Designing a nanobody against ribosomal protein bL25

The target is a bacterial protein containing the L25 domain of large ribosomal subunit protein bL25.

Target sequence: MYMAISATVHQGLTKGQRKEWRRKGYATAVLYGKGRAPLQLLVPAHEVIQAVVQQGGKKNAVLELSIQNGSAAVYQVRVKEIQRHLTSHEPIHFDFHVQDASGTV

Starting nanobody, numbered sequentially along its chain: QVQLVESGGGVVQPGRSLRLSCAASGFTVDDYPMGWYRQAPGKQRELVAYILAGSSTARYADSVKGRFTISRDNSKNTMYLQMNSLKPEDTAVYYCARYEDLLDGADYWGQGTQVTVSS

Computed backbone of the complex, before any changes:
């Protein structure tokens, strides 16, 4: 069962904007892979972490990202990297690699 | 030597409460993220709750949110799961787990304690 996570595309954020989103529980992310242009995203950080924990760690986790702004695009992704704040250890950025519908495993 | 020993399971009626304990030895519970999982017969083991190292910050599976509470008592080196408003769907073997890093999966598990919720 995939853990569905709402994601919002953005076109770049200032330092102040990123700080404000983090206060609301969001982290930035990038979605890339399979020759497609990268997407810059905002995601609910702790929902991503909970999904990774549920599935036994990032090496095992496959997440479903549902893009909320625009068409109802859905991506199956793996978590490639998680950057955390140096002192708080809160997740601040995720690298998602597409595991597209063609069945890449 | 890292060991985790669960206790507090039993047979209870729906709507009742139980508190599970996870006694730890070989490490300090506050230094590691820790969690509770459960496995019902014929089902995959599922996350119930986890708690961050050095913090009271916890996360819960949607199916238990508002009913279950994970906590630590550092003076007893023990993690707890308070389970309120129990339902038959909560019937499972409950396991405590320790993580080195939440993102790499659990590295140590207890033996499990049975919780049965039935009329």

All structures and binding outcomes here are computed predictions, with no laboratory measurements behind them.

Could mutating Asp101 to Ile, in CDR3, cost the binder some of its grip on the target?

Result: Yes, the predicted grip loosens greatly. In the starting design, which is the first baseline, Asp101 forms a salt bridge with target Arg84. Isoleucine has no charge to offer, and the variant cannot be placed reliably on the target, suggesting that this pairing matters.

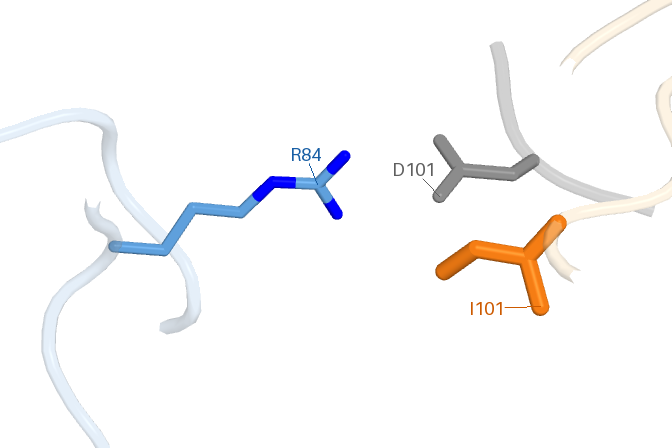
Asp101 to Ile is overlaid on the baseline pose near target Arg84, with the old side chain gray, the new one orange and target residues blue. Throughout, dashed lines are the polar contacts of just the one model drawn; some don't hold up in repeat predictions, and the text doesn't count them.

How does binding shift, if at all, with Gly54 to Arg in CDR2?

Result: Predicted binding hardly shifts. Neither residue keeps steady contact with the target. Binder Arg45 gains a backbone hydrogen bond to target Gln54, without evident benefit, so the baseline stands.

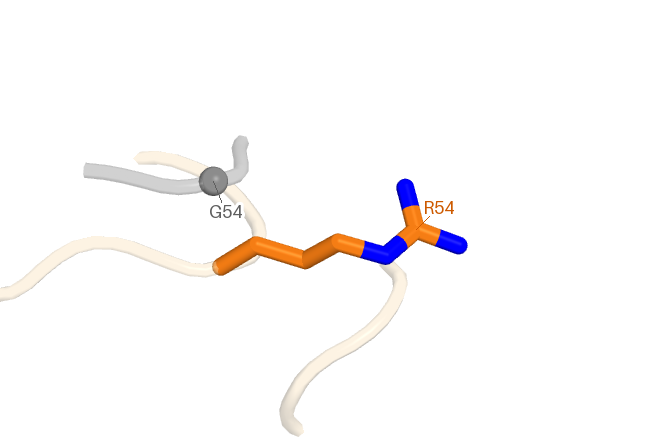
Gly54 to Arg is shown with no target residue close enough to draw.

What are Tyr50 to Gln in CDR2 and Gly105 to Tyr in CDR3 likely to do to binding?

Result: They are predicted to diminish it sharply. Tyr50 rests against target Gln50 and Val53, while Gly105 grazes target loop residues Gly56 and Gly57. The variant has no dependable pose, and either lost aromatic packing or crowding at the loop could be responsible.

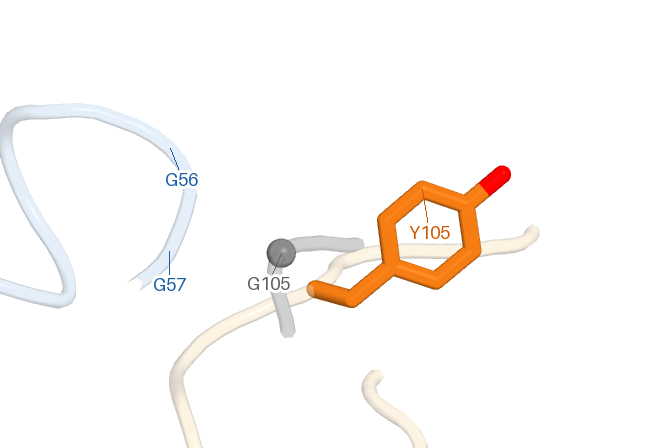
Gly105 to Tyr is overlaid on the baseline pose beside target Gly56 and Gly57.

In which direction does Tyr99 to Trp, in CDR3, push binding?

Result: Nowhere much, in the model. Both aromatic side chains lie against target Val53, and the larger ring finds no new partner. Tyr99 stays.

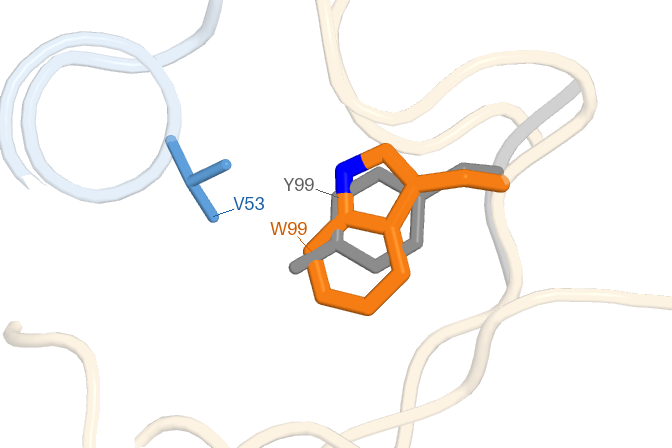
Tyr99 to Trp is shown beside target Val53.

What effect do Pro33 to Asp in CDR1, Arg59 to Ser in CDR2 and Leu103 to Phe in CDR3 have on affinity?

Result: Predicted affinity increases, and this variant becomes the baseline. Where Pro33 has no steady contact, Asp33 forms a salt bridge with target Arg84. Ser59 gives up arginine's packing against target His46 but hydrogen bonds to both His46 and Gln50. Phe103 keeps leucine's contacts with target Ile49, Val52, Ile82 and Arg84 and its backbone hydrogen bond to Lys58, while also reaching Pro91 in this largely hydrophobic patch.

Elsewhere, binder Tyr50 moves from target Gln50 and Val53 to Ile49, binder Leu52 meets target Glu90, and binder Arg45 gains a backbone hydrogen bond to target Gln54. No single mutation can take the credit.

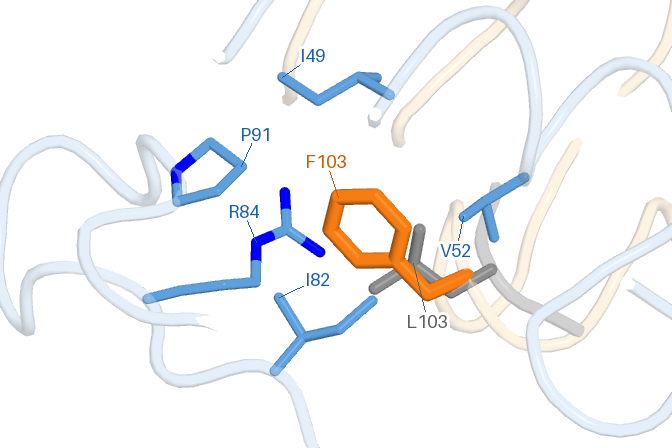
Leu103 to Phe is shown among target Ile49, Val52, Ile82, Arg84 and Pro91.

Would Ser59 to Arg, together with Leu102 to Phe in CDR3, make binding worse or better?

Result: Far worse, by prediction. In the baseline, Ser59 bonds to target His46 and Gln50, and Leu102 touches target Val53. Both replacements are bulkier and may crowd this helical surface, though no reliable pose emerges to show it.

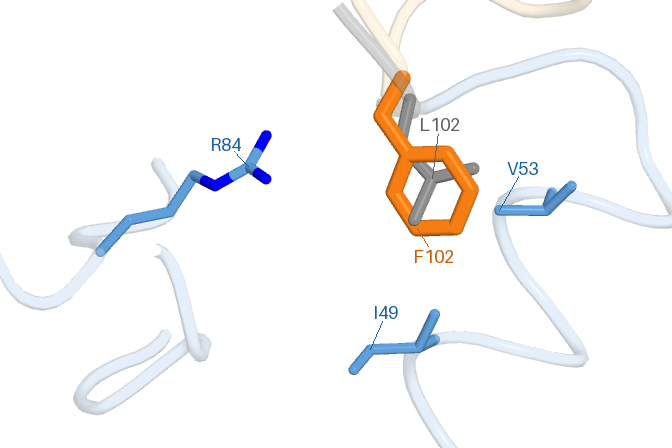
Leu102 to Phe is shown with target Ile49, Val53 and Arg84.

Could Tyr50 to Leu, Phe103 to Val and Gly105 to Pro cost the binder some grip?

Result: Yes, the modelled grip loosens greatly, leaving no trustworthy pose. The variant removes the rings that meet target Ile49 and the surrounding patch. Proline may also constrain CDR3 beside the target's glycine loop, but these effects cannot be separated.

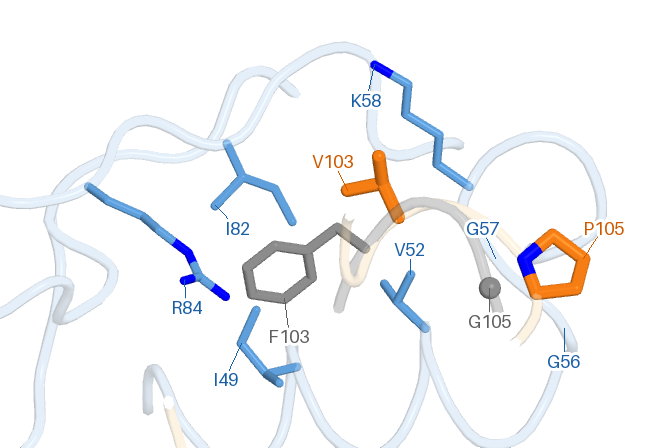
Phe103 to Val and Gly105 to Pro are shown with target Ile49, Val52, Gly56, Gly57, Lys58, Ile82 and Arg84.

How does binding shift, if at all, with Asp33 to Asn, Ser59 to Glu and, in CDR3, Asp104 to Glu?

Result: Predicted binding shifts downward. Neutral Asn33 loses the salt bridge to target Arg84, and Glu59 leans on target His46 without serine's hydrogen bonds. Glu104 preserves aspartate's salt bridge to target Lys58. Binder Tyr50 gains target Val53, while binder Leu52 and Thr57 lose their packing against Glu90. The missing polar bonds are a plausible cause.

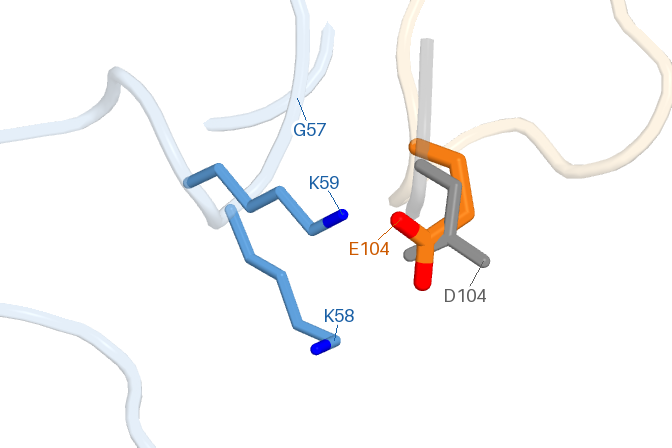
Asp104 to Glu is shown with target Gly57, Lys58 and Lys59.

What is Ala58 to Thr, in CDR2, likely to do to binding?

Result: Next to nothing is expected. Neither side chain holds a lasting contact with the target, and the baseline keeps Ala58.

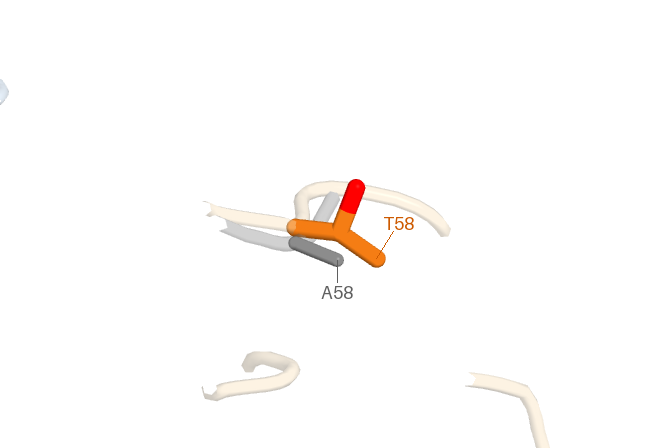
Ala58 to Thr is shown with no target residue near enough to draw.

In which direction do Ser59 to His and Phe103 to Val push binding?

Result: Predicted binding stays about level, and the baseline is unchanged. His59 packs against and hydrogen bonds to target His46 but lacks the bond to Gln50. Val103 retains target Val52, Ile82 and the Lys58 backbone bond, losing Ile49, Arg84 and Pro91. New contacts from binder Tyr50 to target His46 and from binder Leu102 to target Ile49 may compensate.

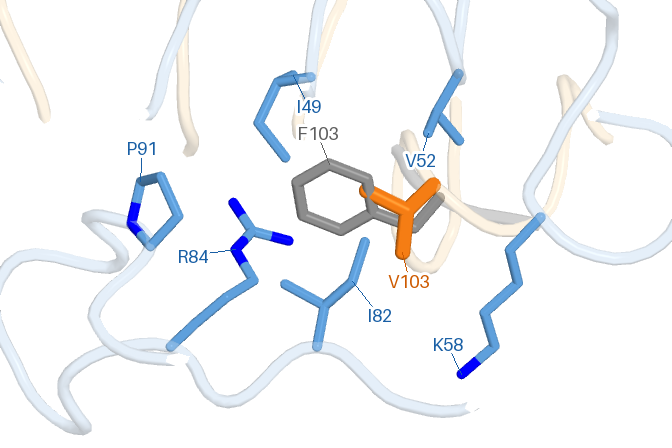
Phe103 to Val is shown with target Ile49, Val52, Lys58, Ile82, Arg84 and Pro91.

What effect do Asp33 to Gly and Phe103 to Thr have on affinity?

Result: Computed affinity falls steeply, and the binder's placement becomes uncertain. Glycine cannot form the salt bridge with target Arg84, and threonine, although about the size of valine, brings a hydroxyl to the hydrophobic patch. Either or both may account for the drop.

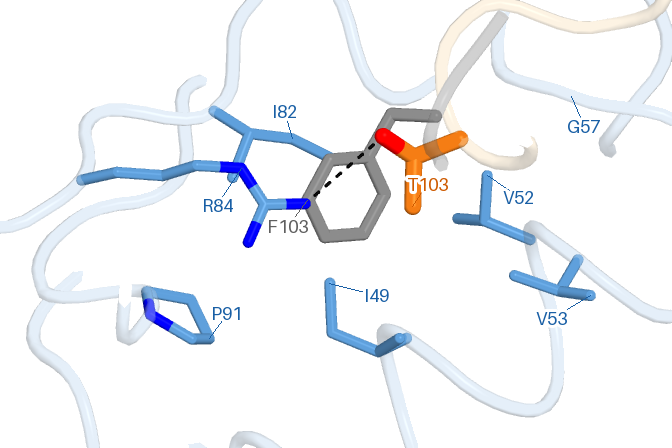
Phe103 to Thr is shown with target Ile49, Val52, Val53, Gly57, Ile82, Arg84 and Pro91.

Would Tyr50 to Lys and Ser59 to Gly make binding worse or better?

Result: Much worse in the model, which finds no convincing pose. Lysine puts a charge where tyrosine meets nonpolar target Ile49, and glycine lacks a side chain to bond with target His46 and Gln50. Both are plausible costs.

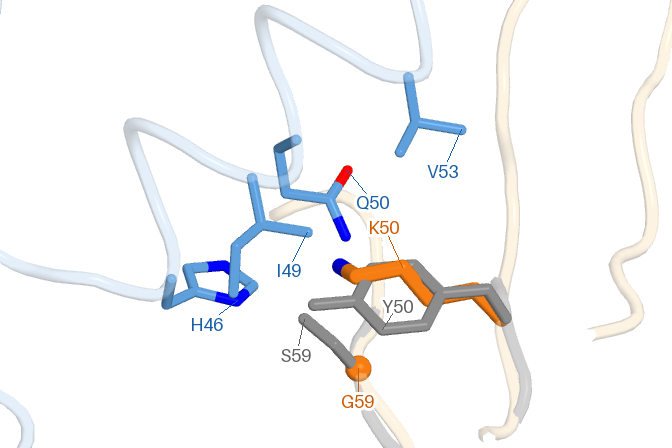
Tyr50 to Lys and Ser59 to Gly are overlaid on the baseline pose near target His46, Ile49, Gln50 and Val53.

Could Tyr50 to Asp alone cost the binder some grip?

Result: Yes, the predicted grip loosens, and the pose is unreliable. A short, charged side chain is probably a poor substitute for a ring against target Ile49. This variant isolates position 50 and supports keeping its tyrosine.

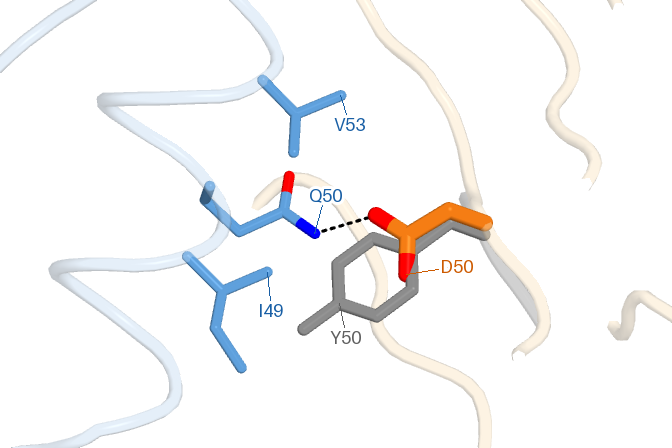
Tyr50 to Asp is shown with target Ile49, Gln50 and Val53.

How does binding shift, if at all, with Ser59 to Arg alone?

Result: It shifts downward in the prediction. Arginine lies against target His46 and gains a salt bridge to Glu90, but this apparently does not repay the lost hydrogen bonds to His46 and Gln50. The drop is milder than when Leu102 to Phe accompanies it, suggesting that Phe102 carries a cost in that pair.

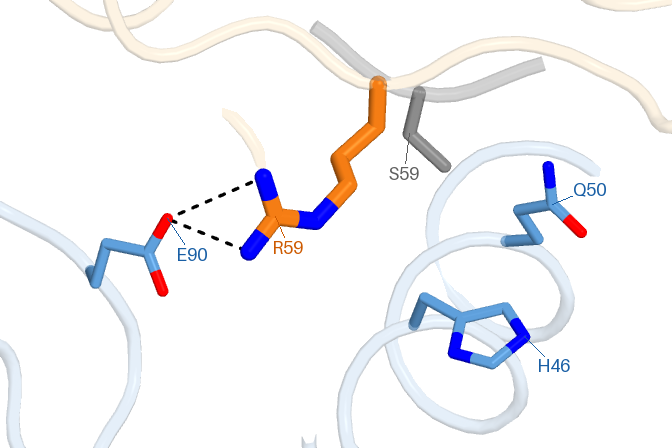
Ser59 to Arg is shown with target His46, Gln50 and Glu90.

What are Ser56 to Gly in CDR2 and Gly105 to Leu likely to do to binding?

Result: They are expected to enhance it, and both enter the baseline. Binder position 56 has no steady contact before or after, whereas Leu105 packs against target Gly56, which Gly105 only brushes. Binder Tyr50 gains packing with target His46 and Gln50, plus a hydrogen bond to His46. Meanwhile binder Arg45, Tyr99 and Phe103 let go of target Gln54, Val53 and Val52, respectively. Leucine may help by covering the loop's exposed backbone, but added flexibility in CDR2 could also contribute.

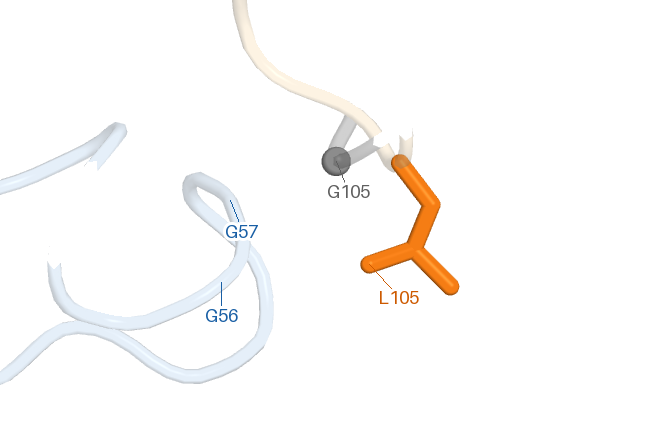
Gly105 to Leu is shown beside target Gly56 and Gly57.

In which direction does Leu102 to Ile push binding?

Result: Upward, by prediction, and the mutation is kept. Ile102 retains leucine's contact with target Val53 and adds Ile49. Next to it, Phe103 gains packing with target Val52, Pro91 and Phe94, although binder Thr57 loses packing with Glu90. Branching closer to the backbone seems to fit the helix better and may help seat the neighboring ring.

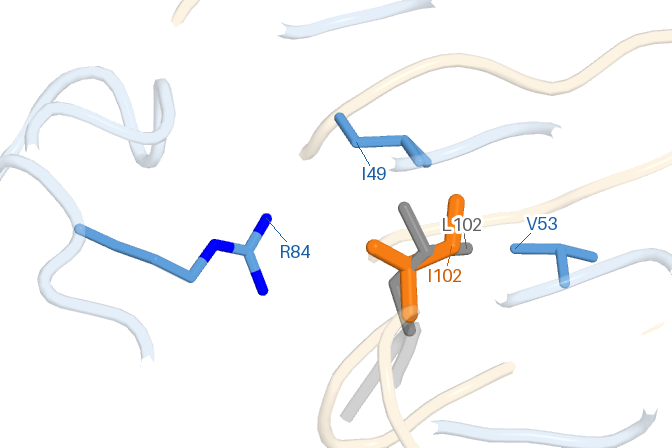
Leu102 to Ile is shown with target Ile49, Val53 and Arg84.

This variant is the best overall, with a confidently modelled interface and far better predicted binding than the start. It carries Pro33 to Asp, Ser56 to Gly, Arg59 to Ser, Leu102 to Ile, Leu103 to Phe and Gly105 to Leu.

Final sequence: QVQLVESGGGVVQPGRSLRLSCAASGFTVDDYDMGWYRQAPGKQRELVAYILAGSGTASYADSVKGRFTISRDNSKNTMYLQMNSLKPEDTAVYYCARYEDIFDLADYWGQGTQVTVSS

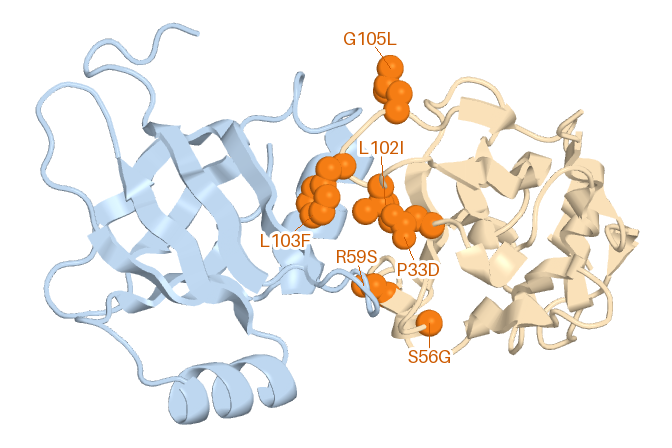
The final complex shows the target in pale blue and the binder in pale orange, with side chains that differ from the start as orange spheres.

Against this target, the predictions favor a hydrophobic stretch of CDR3 supported by acidic residues. Ile102 covers target Ile49 and Val53, Phe103 sits between the target's helix and strands while bonding to the Lys58 backbone, and Leu105 meets target Gly56. Binder Asp33 and Asp101 both pair with target Arg84. In CDR2, the predictions favor aromatic Tyr50 against target His46 and Ile49, and small, polar Ser59 bonding to Gln50. Binder Leu52, Ala53, Ser55 and Thr57 line the target loop from Ser88 to Glu90, and framework Leu47 and Tyr60 hold the helix, though no variant tests these positions.

Single mutations argue against Ile at binder position 101, Asp at 50 and Arg at 59. With less certainty, combined mutations also argue against Phe at 102, polar Thr at 103 and losing the negative charge at 33.